# Designing an antibody Fv against an Arsenophonus phage transcriptional regulator

The target was a phage transcriptional regulator from Arsenophonus: MKSIDKDTPQFTLPSMIPTDIAITLSGKSKALFYYAKRFDPHFPQGVLMQHNGRSRVMYPTAEICQYFKVEA

The starting Fv, with each chain numbered sequentially, was: VH: EVQLVESGGGLVQPGGSLRLSCAASGFTLSKYAMHWVRQAPGKGLEWVAATDKVLNFTTYADSVKGRFTISADTSKNTAYLQMNSLRAEDTAVYYCARLDFDKEMALDYWGQGTLVTVSS VL: DIQMTQSPSSLSASVGDRVTITCRASQSIDDYLAWYQQKPGKAPKLLIYSATTLQSGVPSRFSGSRSGTDFTLTISSLQPEDFATYYCQQSYSLLTFGQGTKVEIK

In silico complex, binder last:
Amino acid sequence: MKSIDKDTPQFTLPSMIPTDIAITLSGKSKALFYYAKRFDPHFPQGVLMQHNGRSRVMYPTAEICQYFKVEA
Amino acid sequence: EVQLVESGGGLVQPGGSLRLSCAASGFTLSKYAMHWVRQAPGKGLEWVAATDKVLNFTTYADSVKGRFTISADTSKNTAYLQMNSLRAEDTAVYYCARLDFDKEMALDYWGQGTLVTVSS
Amino acid sequence: DIQMTQSPSSLSASVGDRVTITCRASQSIDDYLAWYQQKPGKAPKLLIYSATTLQSGVPSRFSGSRSGTDFTLTISSLQPEDFATYYCQQSYSLLTFGQGTKVEIK
Repeated sequence: MKSIDKDTPQFTLPSMIPTDIAITLSGKSKALFYYAKRFDPHFPQGVLMQHNGRSRVMYPTAEICQYFKVEA
Repeated sequence: EVQLVESGGGLVQPGGSLRLSCAASGFTLSKYAMHWVRQAPGKGLEWVAATDKVLNFTTYADSVKGRFTISADTSKNTAYLQMNSLRAEDTAVYYCARLDFDKEMALDYWGQGTLVTVSS
Repeated sequence: DIQMTQSPSSLSASVGDRVTITCRASQSIDDYLAWYQQKPGKAPKLLIYSATTLQSGVPSRFSGSRSGTDFTLTISSLQPEDFATYYCQQSYSLLTFGQGTKVEIK
């Protein structure tokens, strides 16, 4: 039987993350991240969104994790 | 010294198949993306396909999707292009080239090319 | 698809001339632009990557520049070995080549 300690703080990423956080989450170099973006048709699509008063490209956290096979 | 050597070109009838090879030396295929680029006689350069063994994906130009398959065997340091259902418009010199991630995806080394002729 | 419009299609020049070849992208491609030289019967050779950076071993008479979506290859003083066809290539989304510029002896 699995139990989870309710007193343990849980840290989650936002549902949408900017490119620099996506690169860090991927565990890949910046160059390899952009190669995948430029050449893999299955690479997650970024969305232009308002973030801190500026337009930025944001990625769904779940899709980045699924593509790079990492956990948030 | 980086070298790429293509082989496997020749004369084939429409609807036929060929498999091209690209033997690499002076670097490890497991660390680079390999691309195929073709050039029809007297024409410009056309990108065909890419494979990447680090992220393990392949991608193709629309003109060859479903007919060509790119692959690589890292133990032989060799990339391949399987060409099926060949058409006259596939007649070209086929080059393999190495993509450098750190040069804004430029193709920094090319093989000598191998000629594929698709003719009745 | 990103289209690369290269001009001129051909030009005639003399040894010592300054030669300028342009390439226009159909959309922004940042600095994902390379220039290649190809001589008859030979594979293309990388000259410039990242729009302006000279590939190792390429003579300094070659240079690249960018203004927005307009990219320029310049040969400051044409040499006999520079008579060739030149291609630009974008790598911002897949790879697309310009149609080429043939540089011929006048």

Every structure and binding outcome described here was predicted by computation rather than measured.

## CDR-H2 and the light-chain loops

The first candidate combined heavy-chain V54T with light-chain S93F, and its interface with the target was predicted to bind worse. Threonine still lay against target L32, and phenylalanine packed against target R38, which serine had only grazed. Nearby, heavy-chain L55 lost target K28. A polar hydroxyl may be a poor neighbour for leucine, but the two substitutions could not be judged separately. The starting design remained the template, the best design so far and the base for the next candidate.

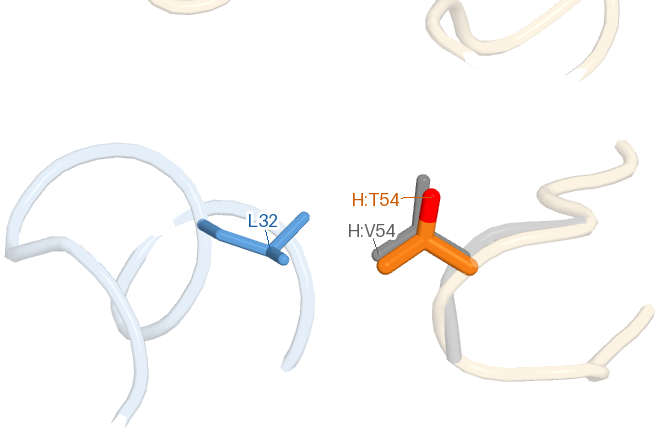
Heavy-chain V54T beside target L32, with the old side chain in gray, the new in orange and the target in blue. Each close-up shows one of several predicted models, with close polar atoms joined by dashes; the discussion ignores those that don't recur across predictions.

Light-chain S93N with light-chain L95I gave a better predicted binder than the template. Asparagine, like serine, only brushed target R38. Isoleucine kept leucine's contact with target F39, and heavy-chain framework residue W47 now met that ring too. Moving the side-chain branch may have improved the hydrophobic fit, although neither substitution was tested alone. Both were carried forward.

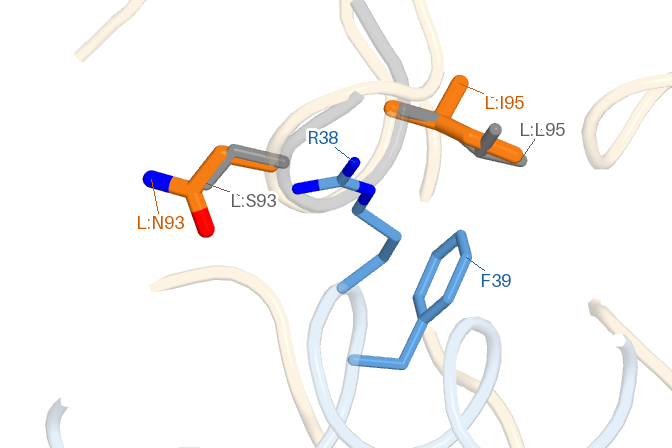
Light-chain L95I and S93N with target R38 and F39.

For the candidate carrying heavy-chain V54T and light-chain Y32N, the modelled association was disfavored relative to the template. Threonine again touched target L32. Asparagine replaced tyrosine's packing against target R38 with a hydrogen bond, and light-chain Y92 lost its packing there too, while heavy-chain H35 gained packing against target Y35. The new bond may not have repaid the lost aromatic contacts, though V54T could also have been responsible.

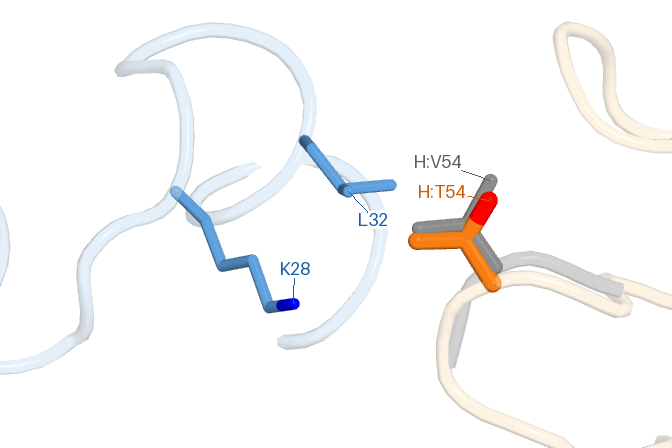
Heavy-chain V54T near target K28 and L32.

Against the template, the candidate with light-chain Y92S and N93P lost heavily on predicted affinity. Tyrosine had rested against target R38, with asparagine just reaching it. The candidate could not be placed reliably on the target, so its contacts were unknown. Removing an aromatic ring while restricting the neighbouring backbone with proline may have disturbed CDR-L3.

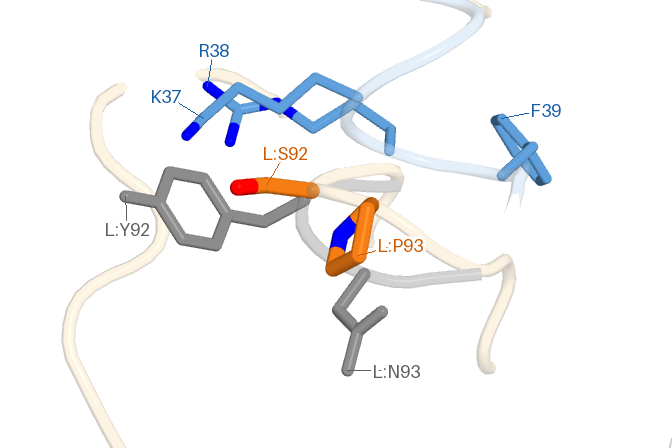
Light-chain Y92S and N93P laid onto the template's pose, with target K37, R38 and F39.

## The surfaces around target L32, Y35 and F39

Introducing heavy-chain L55Y sharply lowered the computed affinity. Leucine had contacted target L32, A36 and F68. Tyrosine kept these, reached target K28, Y35 and Y67, and hydrogen-bonded to the backbone of target L32. Elsewhere, however, heavy-chain H35 lost its hydrogen bond to target Y35, heavy-chain W47 left target F39, and heavy-chain F57 left target A36. The larger ring apparently gained local contacts at the expense of the overall fit.

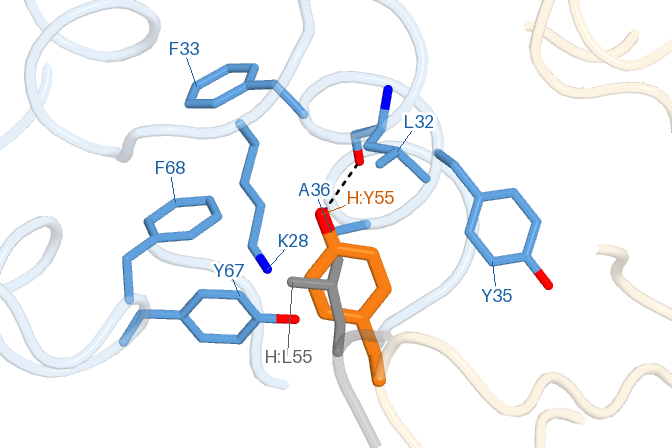
Heavy-chain L55Y among target K28, L32, Y35, A36, Y67 and F68.

With heavy-chain H35M and M105V, the interface was predicted to bind far worse. Methionine at position 35 still touched target F39 but lacked histidine's hydrogen bond to target Y35. The shorter valine at 105 kept target F39 while giving up Y34 and Y35. Heavy-chain W47 and L99 also lost target F39, and the backbone hydrogen bond between light-chain L94 and target R38 disappeared. The disturbance thus spread across both chains.

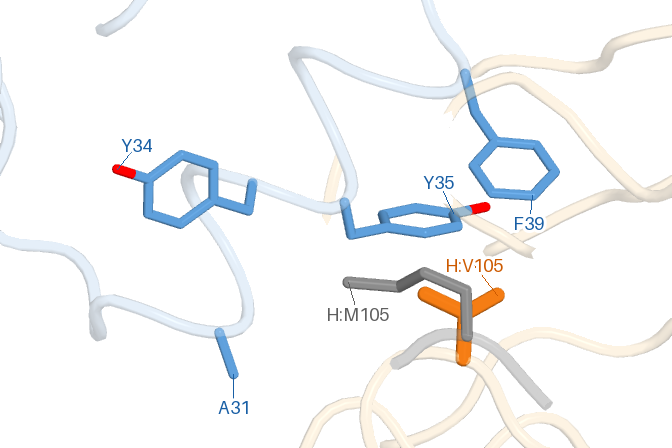
Heavy-chain M105V with target A31, Y34, Y35 and F39.

Heavy-chain L99I with light-chain L94D made a far worse predicted binder than the template. Heavy-chain L99 had contacted target Y35 and F39, while light-chain L94 had touched target F39 and bonded backbone to backbone with target R38. No dependable binding arrangement emerged for this candidate. Placing a charge beside the phenylalanine ring was a plausible cause, but the reshaped heavy-chain residue may have contributed.

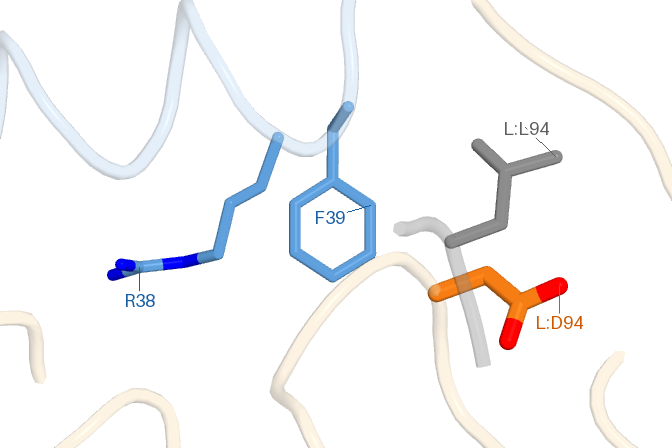
Light-chain L94D beside target R38 and F39.

For the candidate carrying heavy-chain V54I alone, the modelled association was favored over the template. Isoleucine sat against target L32 just as valine had, and no contact changed elsewhere. Its extra carbon probably covered the leucine more fully while keeping the side chain branched and nonpolar. This substitution joined the template.

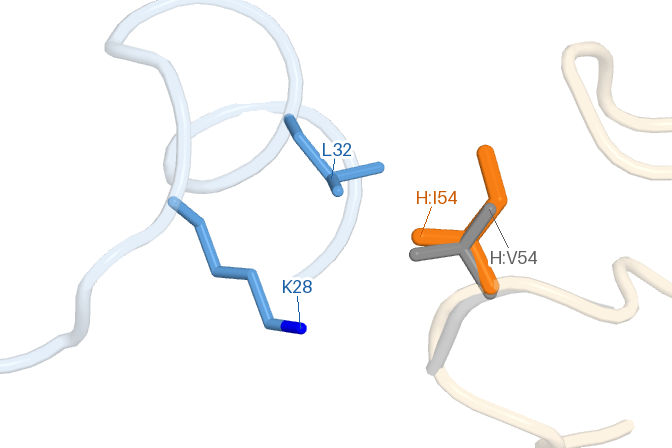
Heavy-chain V54I near target K28 and L32.

The candidate with heavy-chain D52S and light-chain T53S roughly tied with the template on predicted affinity. Aspartate had packed against target Y35, whereas serine only skimmed it, and light-chain position 53 made no lasting target contact in either form. Heavy-chain H35 and L55 gained packing against target Y35, while heavy-chain W47 lost target F39. These shifts may have cancelled out, and neither substitution was kept.

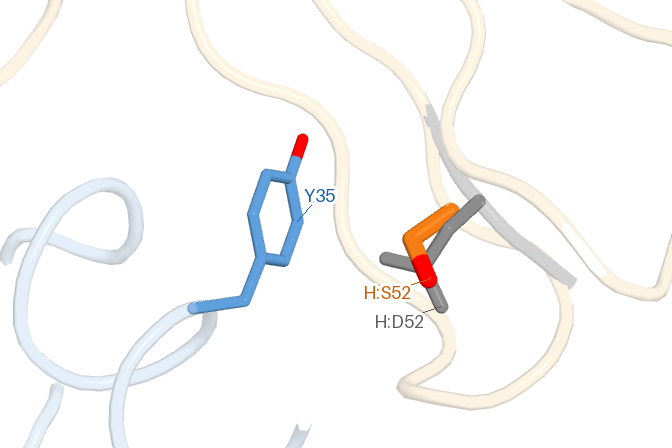
Heavy-chain D52S beside target Y35.

Introducing light-chain I95D lowered the expected affinity. Aspartate still touched target F39, so the partner was the same and the difference probably lay in chemistry. A carboxylate gives up favorable interactions with water when it is buried, and a phenyl ring offers little in return. Isoleucine stayed in the template.

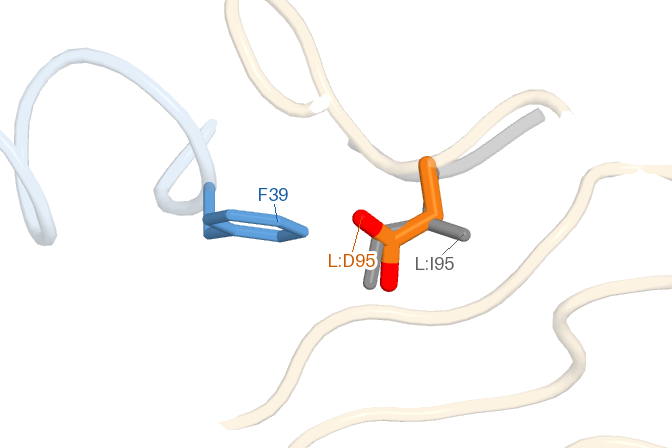
Light-chain I95D beside target F39.

With heavy-chain D52S and F101Y together, the interface was predicted to bind better. This time serine packed against target Y35, and heavy-chain H35 and L55 again closed in on that ring. Tyrosine at 101 kept phenylalanine's contacts with target L32 and Y35 but not A31, and heavy-chain L99 lost target F39. The earlier tie involving D52S suggested a role for F101Y or for the pairing, although the contacts showed no clear benefit from the new hydroxyl at 101. Both substitutions entered the template.

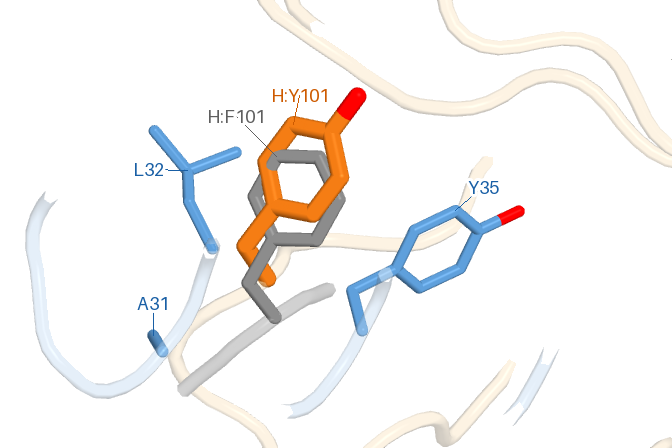
Heavy-chain F101Y with target A31, L32 and Y35.

## Along the target helix to loop residue D40

Heavy-chain F57Y produced a far worse predicted binder than the template. Phenylalanine had spanned target Y35, A36, F39 and D40, whereas tyrosine retained only D40. Heavy-chain L99 regained target F39 and heavy-chain Y101 reached target A31, evidently without making up the loss. The added hydroxyl probably did not fit and displaced the ring. The same chemical change had been accommodated at heavy-chain 101, which showed how much a conservative substitution depends on its surroundings.

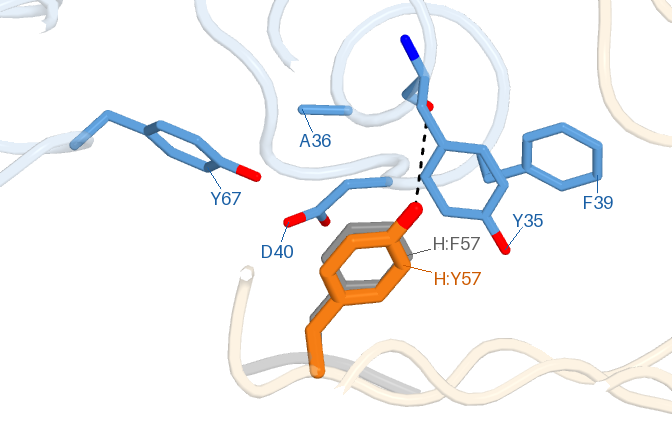
Heavy-chain F57Y with target Y35, A36, F39, D40 and Y67.

For the candidate carrying heavy-chain H35F and I54M, the computed association was strongly disfavored relative to the template. Histidine had hydrogen-bonded to target Y35 and packed against both Y35 and F39, while isoleucine had covered target L32. The candidate's position on the target was too uncertain to show new contacts. Phenylalanine could not have supplied that hydrogen bond, but the more flexible methionine may also have carried a cost.

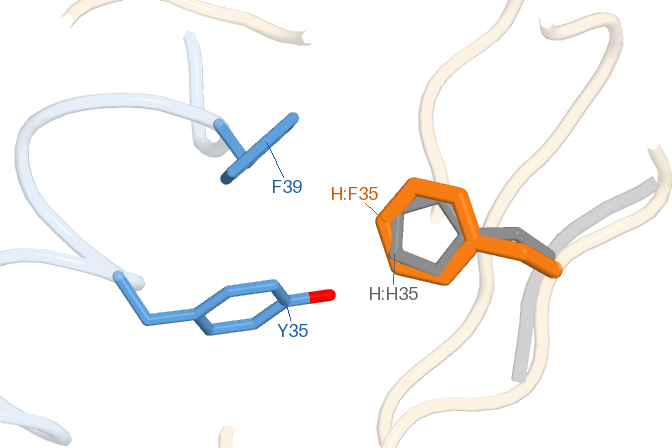
Heavy-chain H35F with target Y35 and F39.

Against the template, heavy-chain L55K with light-chain S91W lost by a wide margin on predicted affinity. Leucine had lain against target L32, Y35 and A36, and serine had scarcely reached target R38. Again, no trustworthy complex was obtained. A charge on the hydrophobic patch, a bulky indole in place of a small side chain, or both could have been responsible.

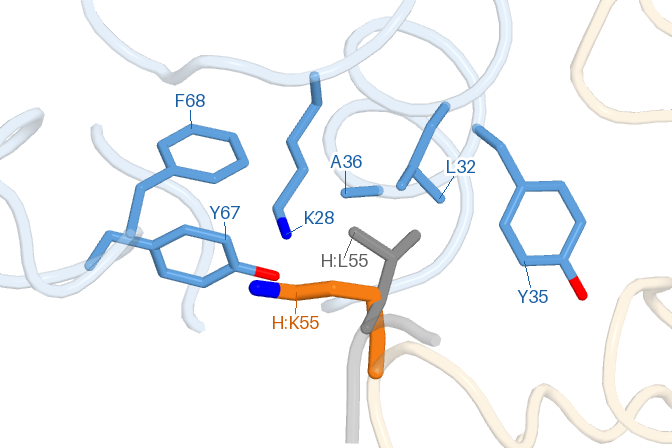
Heavy-chain L55K among target K28, L32, Y35, A36, Y67 and F68.

Introducing heavy-chain H35F and F57T lowered the modelled affinity. Phenylalanine at 35 packed against target Y35 and F39 without histidine's hydrogen bond. Threonine at 57 touched only target D40, giving up Y35, A36 and F39, and heavy-chain W47 also lost target F39. Both the missing bond and the missing ring at 57 were plausible costs, and their shares could not be separated.

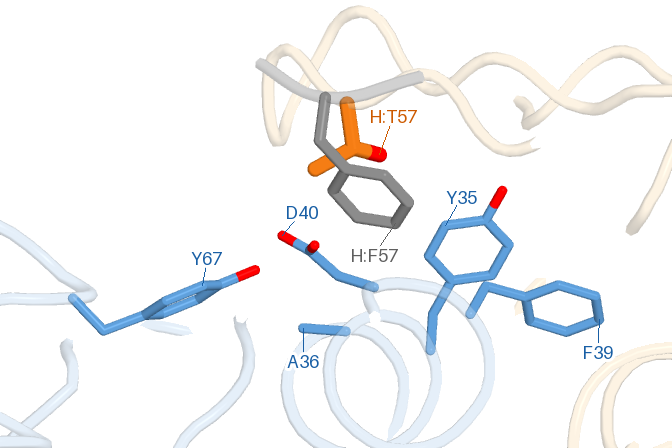
Heavy-chain F57T with target Y35, A36, F39, D40 and Y67.

For heavy-chain M105S, the interface was predicted to bind about as well as the template's. Methionine had contacted target Y34, Y35 and F39, whereas serine kept F39 and hydrogen-bonded to target R38. Light-chain Y32 also gained a hydrogen bond to that arginine, while light-chain Y92 stopped packing against it. Polar contacts seemed to offset the lost packing, and the template kept methionine.

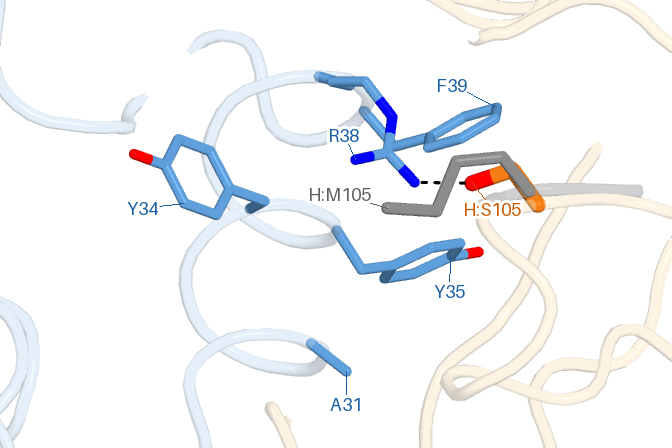
Heavy-chain M105S with target A31, Y34, Y35, R38 and F39.

## The whole interface

The best design carried heavy-chain D52S, V54I and F101Y with light-chain S93N and L95I. It was predicted to bind far better than the starting Fv, and its interface was modelled with confidence.

Its sequence was: VH: EVQLVESGGGLVQPGGSLRLSCAASGFTLSKYAMHWVRQAPGKGLEWVAATSKILNFTTYADSVKGRFTISADTSKNTAYLQMNSLRAEDTAVYYCARLDYDKEMALDYWGQGTLVTVSS VL: DIQMTQSPSSLSASVGDRVTITCRASQSIDDYLAWYQQKPGKAPKLLIYSATTLQSGVPSRFSGSRSGTDFTLTISSLQPEDFATYYCQQSYNLITFGQGTKVEIK

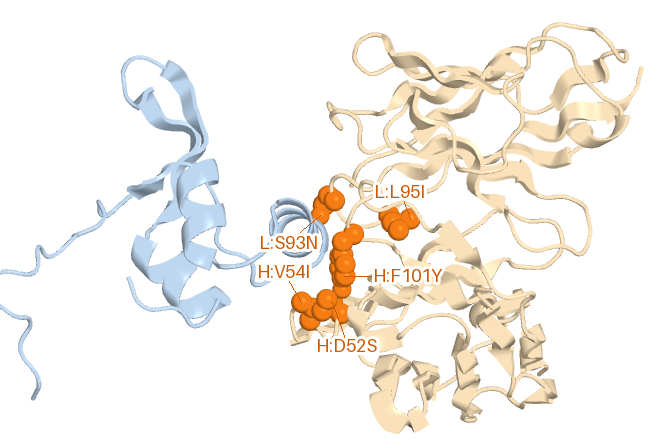
The final complex, with the target in pale blue, the binder in pale orange and the side chains that differ from the start as orange spheres.

The predictions favored a close, mostly hydrophobic fit around target L32, Y35 and F39. Beside target L32, they preferred aliphatic residues: isoleucine at heavy-chain 54 and leucine at 55. Around target Y35, they favored the hydrogen-bonding histidine at heavy-chain 35, phenylalanine at 57, and the pairing of serine at 52 with tyrosine at 101. Target F39 was best served by nonpolar neighbours, including heavy-chain W47 and F57 and light-chain L94 and I95, with heavy-chain T59 hydrogen-bonded to its backbone.

At target R38, the favored design kept aromatic residues at light-chain 32 and 92 and a backbone hydrogen bond from light-chain 94. Heavy-chain 105 accepted either methionine's packing or serine's hydrogen bond. The predictions argued against tyrosine at heavy-chain 55 or 57 and aspartate at light-chain 95. Less certainly, because the substitutions came in pairs, they also disfavored replacing heavy-chain H35, removing the light-chain tyrosines beside target R38, and placing polar or charged side chains at heavy-chain 54 and 55 or light-chain 94.